Student: The site I'm looking at has a proline set within a helix. It belongs to a YCII-related domain-containing protein from Actinomycetota, and the design facing it is a 70-residue minibinder.

Target: MATFLLSHHHTAVQCAPMFAAWRGFASPLRHRDALSSCPHGGHGLWWLVEAPDEAAALGQLPECVSRQTEVTRVRPFPIP

Starting binder: GLSKKEKKAYKELYKLIEKNKDKILNSMEKSMGMSKKEAKKILKILLEDVKEAKMSEEMVEINIKSLKNQ

Predicted complex (target, then binder):
Amino acid sequence: MATFLLSHHHTAVQCAPMFAAWRGFASPLRHRDALSSCPHGGHGLWWLVEAPDEAAALGQLPECVSRQTEVTRVRPFPIP
Amino acid sequence: GLSKKEKKAYKELYKLIEKNKDKILNSMEKSMGMSKKEAKKILKILLEDVKEAKMSEEMVEINIKSLKNQ
């Protein structure tokens, strides 16, 4: 198990359908907060997820969302 | 219960989605990688969610701004 940062970006016309794509999709990310720039005029969404690998991390997103999502393995790291 | 102002916002979003329907569908197919059948299904779900006020007020305002600024 590892921690991944999912970094998603969409266009203005994709905003509404991107959120609608979650309906009926089985994921632990549903009904939980993501970090979002959408309230501030952006089109980004970010999640921290636990998964065994990158494919499994992306699999927590609907396919159309995951296609516009970068995955990065991360962990907490001390800032001096 | 929605206020008169809140009901107006949902109606505005519904009209904006319909106005931009072809652009939304094209983007879903081209860059989101959806089939035409999948894109139409999600657009139908989206329109139903707006009509039935199942979308939060905050999401309604975000989507209105997004569609007006595209």

How should I read the mutants?

Tutor: Every structure is computed, and each binding change reflects a model's assessment of that interface rather than a measurement. Edits are always in the binder, and each mutant is compared with the parent sequence, the best design so far.

Student: Take Q to W at position 70. This terminal glutamine rests against target V13.

Tutor: The mutant is predicted to bind worse. It has no reliable placement on the target, so contacts can't explain why.

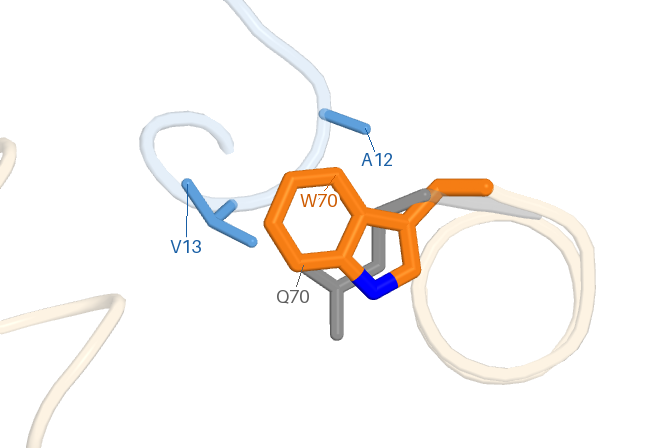
Q to W at position 70 near target A12 and V13, with the old side chain gray, the new one orange and target residues blue. Only one of the repeated predictions is pictured each time, with dashes for its possible hydrogen bonds; the description keeps to bonds found in a majority of the models.

Student: What about I to L at position 24, in helix 1? I24 touches that proline, target P17.

Tutor: Predicted binding is about the same. Leucine keeps P17 and reaches target V13, but helix 2 loses some packing, perhaps offsetting the gain.

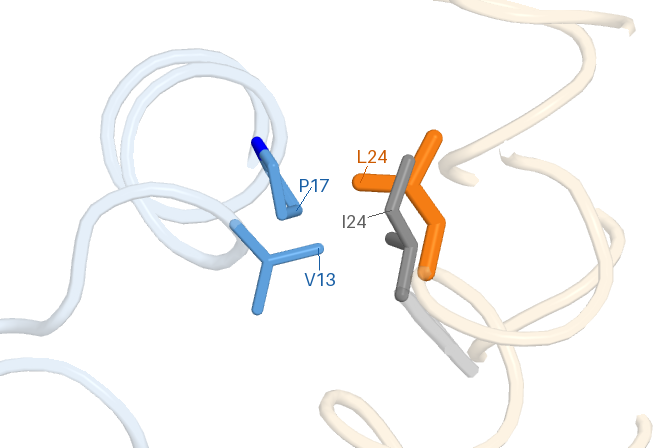
I to L at position 24, with target V13 and P17.

Student: And N to I at position 63, in helix 3? N63 lies against target A16 and hydrogen-bonds to its backbone.

Tutor: The modelled interaction hardly changes. Isoleucine still touches A16, and its nonpolar surface may compensate for the missing hydrogen bond.

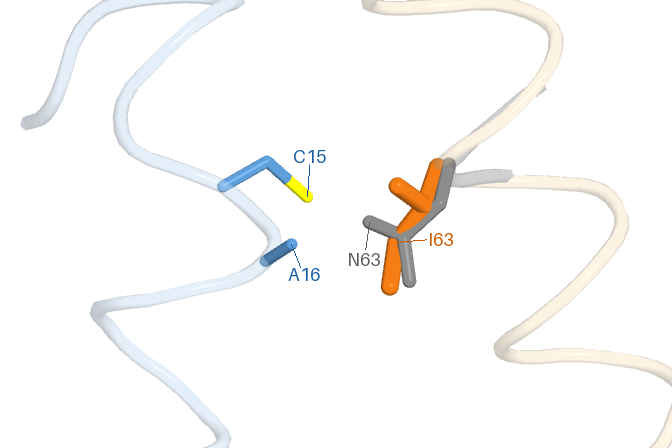
N to I at position 63, with target C15 and A16.

Student: Suppose we combine I to V at position 42 with V to A at position 60. I42, in helix 2, meets target P17, A20 and A21; V60 has no consistent contact.

Tutor: There is little predicted difference. The shorter V42 loses A21, while binder S31 gains a hydrogen bond to target Q68. The A21 contact seems dispensable here.

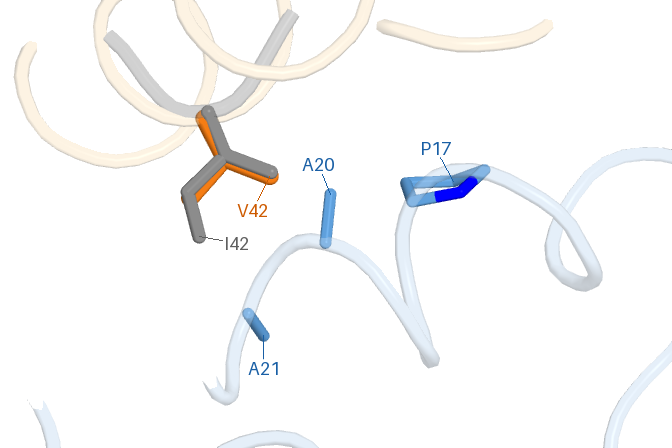
I to V at position 42, with target P17, A20 and A21.

Student: How about N to F at position 63, replacing the asparagine bonded to target A16?

Tutor: This mutant is predicted to bind better and becomes the parent sequence. The ring touches target C15, A16 and F19. Since isoleucine made no difference, reach and shape probably matter beyond being nonpolar. Elsewhere, binder I24 meets target V13, S31 hydrogen-bonds to target Q68, and S66 to target A12's backbone.

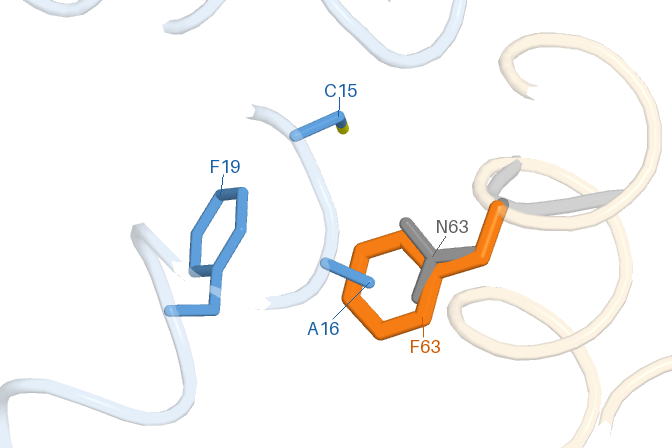
N to F at position 63, with target C15, A16 and F19.

Student: With F63 in place, what does I to L at position 24 do? I24 now touches target V13 and P17.

Tutor: Predicted binding stays level. Leucine covers the same pair, as its similar size would suggest. Binder S27 and M32 gain packing, but S27 and S31 lose their hydrogen bonds to the target.

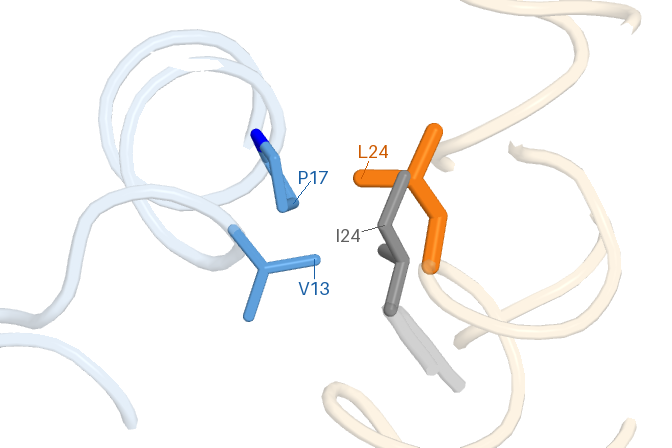
I to L at position 24, beside target V13 and P17.

Student: Consider K to M at position 23 with L to K at position 46. K23 grazes target V13; L46, in helix 2, sits against target A16, P17 and A20.

Tutor: The modelled interaction gets much weaker, and no dependable binding arrangement emerges. Burying lysine's charge against nonpolar residues is a plausible cause, though the edits aren't separated.

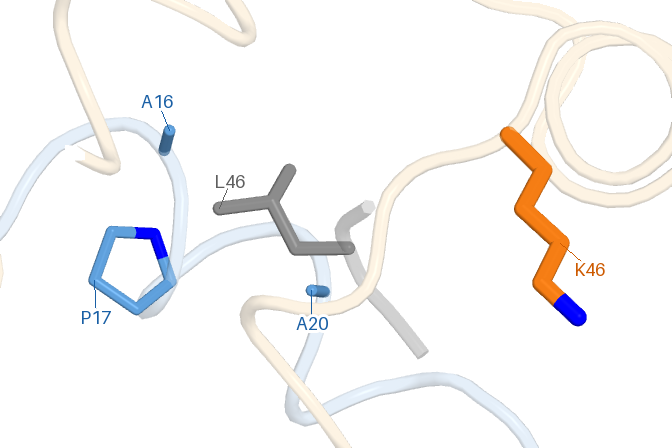
L to K at position 46, overlaid on the parent sequence's pose, with target A16, P17 and A20.

Student: What about S to A at position 27? This helix 1 serine hydrogen-bonds to target Q14.

Tutor: It is predicted to bind about equally well. Alanine only brushes target V13 and Q14, and binder S31 also loses its hydrogen bonds, suggesting those bonds aren't essential.

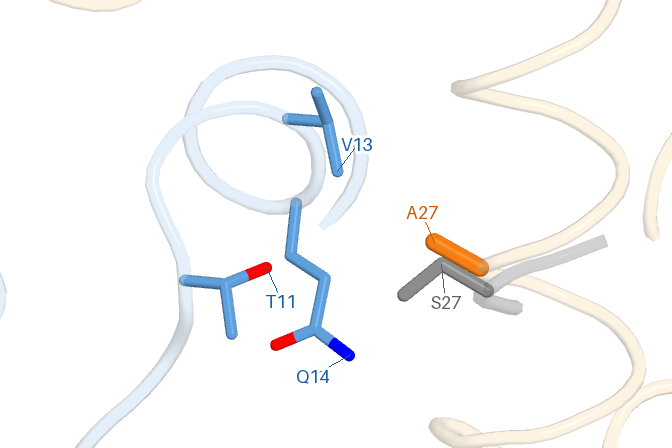
S to A at position 27, with target T11, V13 and Q14.

Student: And L to E at position 46, where leucine meets target A16, P17 and A20?

Tutor: That mutant is predicted to bind far worse. Glutamate retains A16 and P17 but loses A20, and binder I24 comes away from target V13 and P17. A carboxylate probably gives up water here without finding a compensating partner.

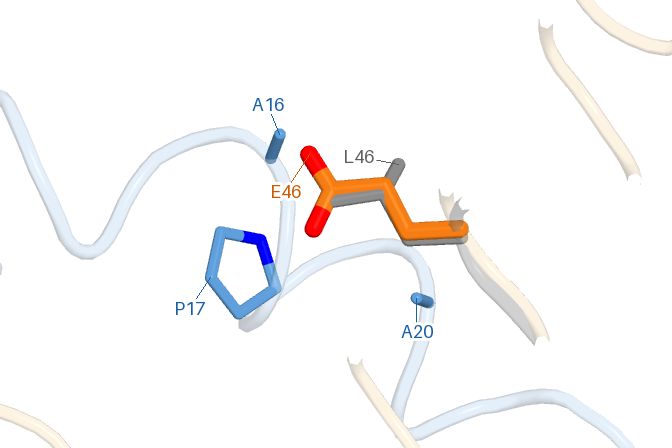
L to E at position 46, with target A16, P17 and A20.

Student: In helix 3, take I to V at position 62 with K to N at position 65. I62 touches target loop residues C38 and P39; K65 has no lasting contact.

Tutor: The modelled interaction holds steady. Valine reaches both loop residues, which may explain the tolerance despite some losses elsewhere. N65 remains without a regular partner.

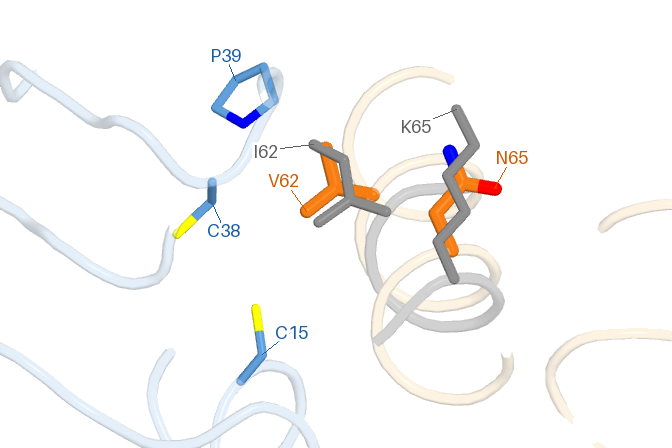
I to V at position 62 and K to N at position 65, with target C15, C38 and P39.

Student: What of S to F at position 27 with G to W at position 33? S27 bonds to target Q14, and the loop glycine makes a backbone hydrogen bond with target R67.

Tutor: Predicted binding is much worse, and the binder's placement is uncertain. The ring might crowd the target helix, or the loop might need glycine's flexibility.

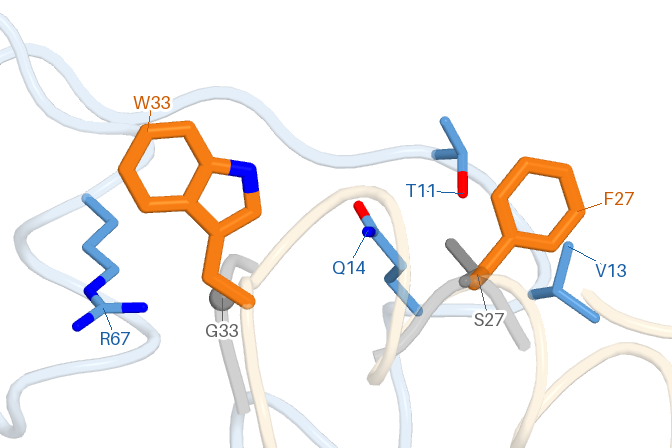
S to F at position 27 and G to W at position 33, with target V13, Q14 and R67.

Student: Then S to Y at position 27 with N to V at position 69? The serine has its bond to target Q14; N69 makes no stable contact.

Tutor: The modelled interaction gets far weaker, again without a trustworthy placement. Both mutants with an aromatic residue at position 27 fare poorly, which suggests crowding, but neither isolates that edit.

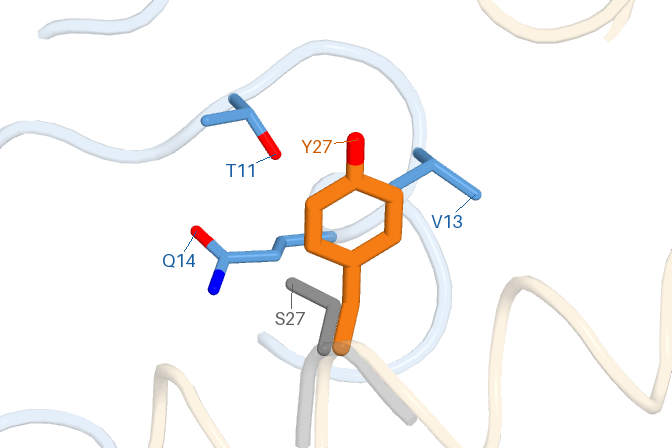
S to Y at position 27, with target T11, V13 and Q14.

Student: And S to T at position 27, replacing the same partner of target Q14?

Tutor: Predicted binding barely moves. Threonine, with its extra methyl group, nestles against target V13 and Q14. However, binder S31 loses its hydrogen bonds and I24 leaves V13, so gains and losses may cancel.

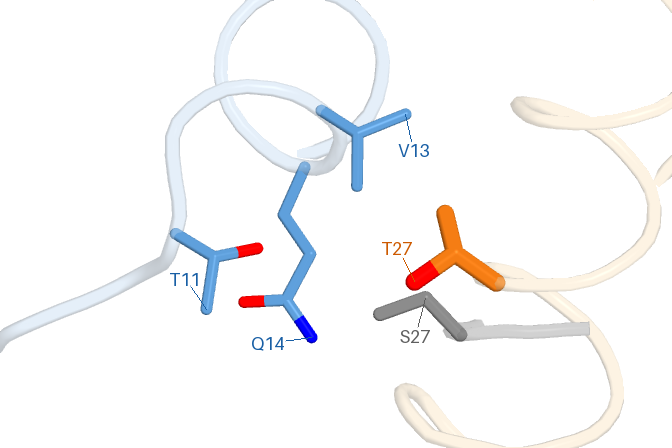
S to T at position 27, with target T11, V13 and Q14.

Student: Suppose we pair I to L at position 24 with S to T at position 27. I24 touches target V13 and P17, and S27 bonds to target Q14.

Tutor: The modelled interaction gets stronger, and both edits join F63 in the parent sequence. L24 covers V13 and P17, and T27 covers V13 and Q14. Binder K23 gains V13 and M32 gains P17, though some other contacts go, including L46's with P17. Neither edit helped alone. Together they preserve binder S31's hydrogen bond to Q14, which each lost separately on this background, so they may seat helix 1 better as a pair.

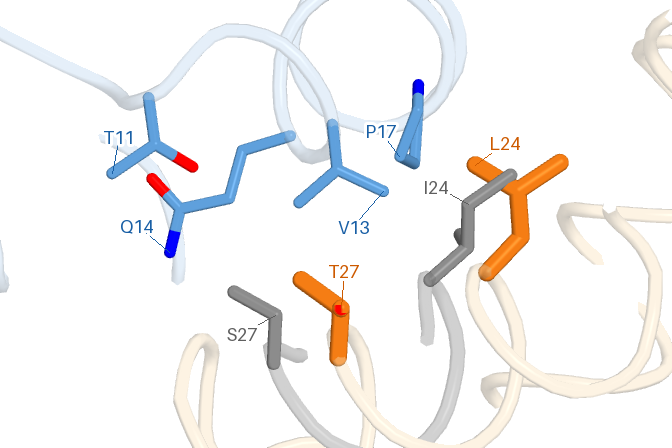
I to L at position 24 and S to T at position 27, with target V13, Q14 and P17.

Student: What about I to V at position 62 alone, against target C38 and P39?

Tutor: Predicted binding is essentially unchanged. Valine keeps C38 and loses P39, suggesting some latitude beside this loop.

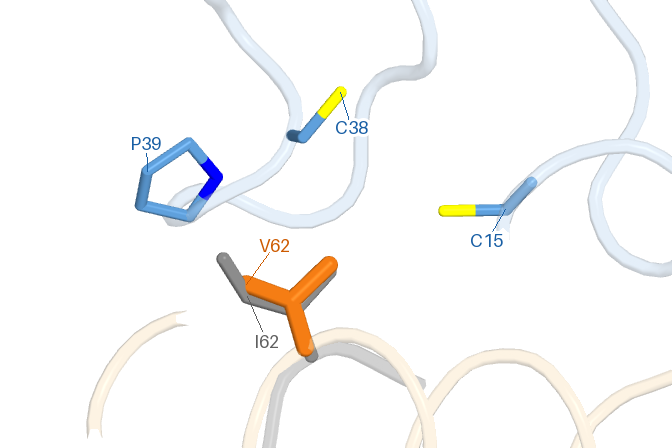
I to V at position 62, with target C15, C38 and P39.

Student: Take M to W at position 34 with L to V at position 46. M34, in a loop, touches target C64; L46 now rests on target A16.

Tutor: This mutant is predicted to bind far worse. Tryptophan lies on target P17 and A21 instead, valine merely skims target A20, and binder I42 loses P17 and A20. The large ring may displace helix 2, or valine may leave a gap; either edit could be responsible.

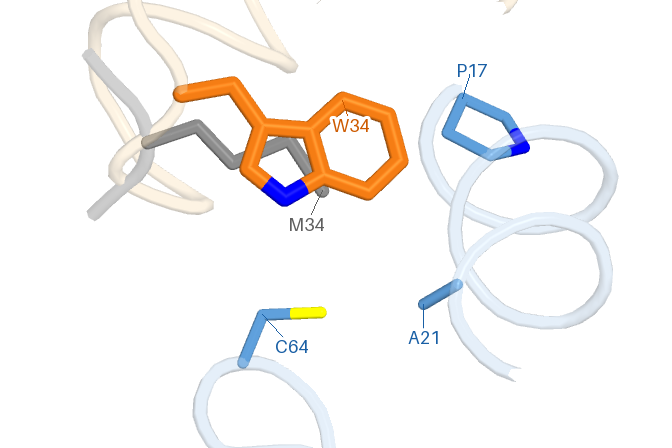
M to W at position 34, with target P17, A21 and C64.

Student: How about M to F at position 32? This helix 1 methionine touches target Q14, P17, M18 and C64.

Tutor: The modelled interaction gets much weaker. Phenylalanine touches the same residues, so the contacts don't explain it. Possibly a flexible chain fits where a rigid ring strains.

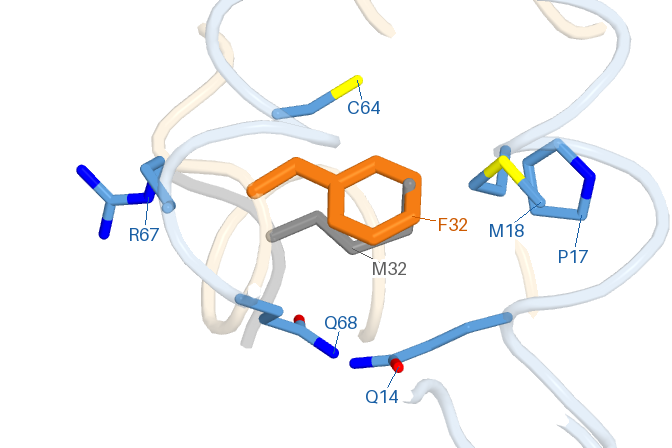
M to F at position 32, with target Q14, P17, M18 and C64.

Student: And L to D at position 24, where leucine covers target V13 and P17?

Tutor: Predicted binding falls sharply. Aspartate scarcely reaches V13 and loses P17, while binder K23, T27 and I42 also lose packing. It is probably too short and too charged for a patch that accepts isoleucine and leucine.

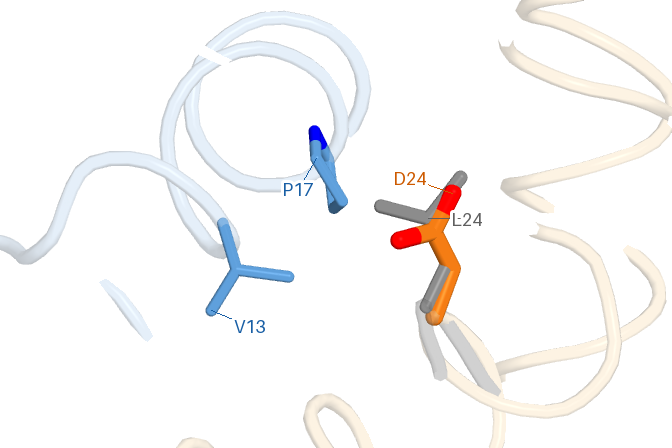
L to D at position 24, with target V13 and P17.

Student: Which design comes out best overall?

Tutor: The one carrying I to L at position 24, S to T at position 27 and N to F at position 63. It is predicted to bind far better than the start, with a confidently modelled interface.

Final binder: GLSKKEKKAYKELYKLIEKNKDKLLNTMEKSMGMSKKEAKKILKILLEDVKEAKMSEEMVEIFIKSLKNQ

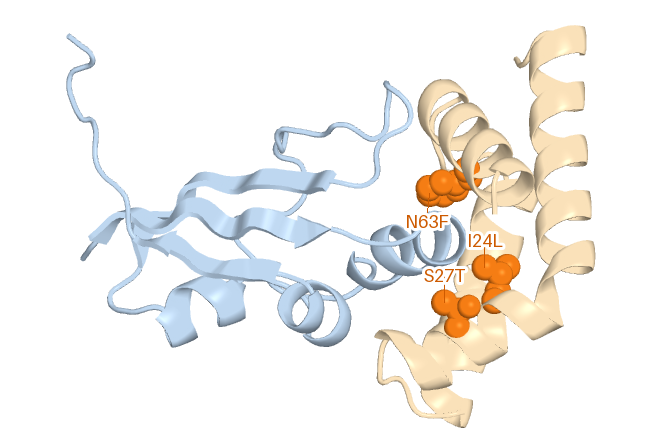
The whole final complex, with the target pale blue, the binder pale orange and side chains that differ from the start as orange spheres.

Student: So what does this target want from a binder?

Tutor: The predictions favor well-fitted nonpolar cover for the target helix around V13, A16, P17 and A20. On the binder, that means phenylalanine at position 63, reaching target C15 and F19, and leucine at 24 paired with a compact threonine at 27. They also favor keeping flexible methionine at 32 and leucine at 46, while positions 42 and 62 appear to tolerate valine. Binder S31's hydrogen bond to target Q14 and binder D49's salt bridge to target R23 are present in the best design, though neither position is edited.

The predictions argue against negative charge at positions 24 and 46 and phenylalanine at 32. Less certainly, because these edits come in pairs, they also discourage aromatic rings at 27, tryptophan at 33 or 34, and lysine or valine at 46.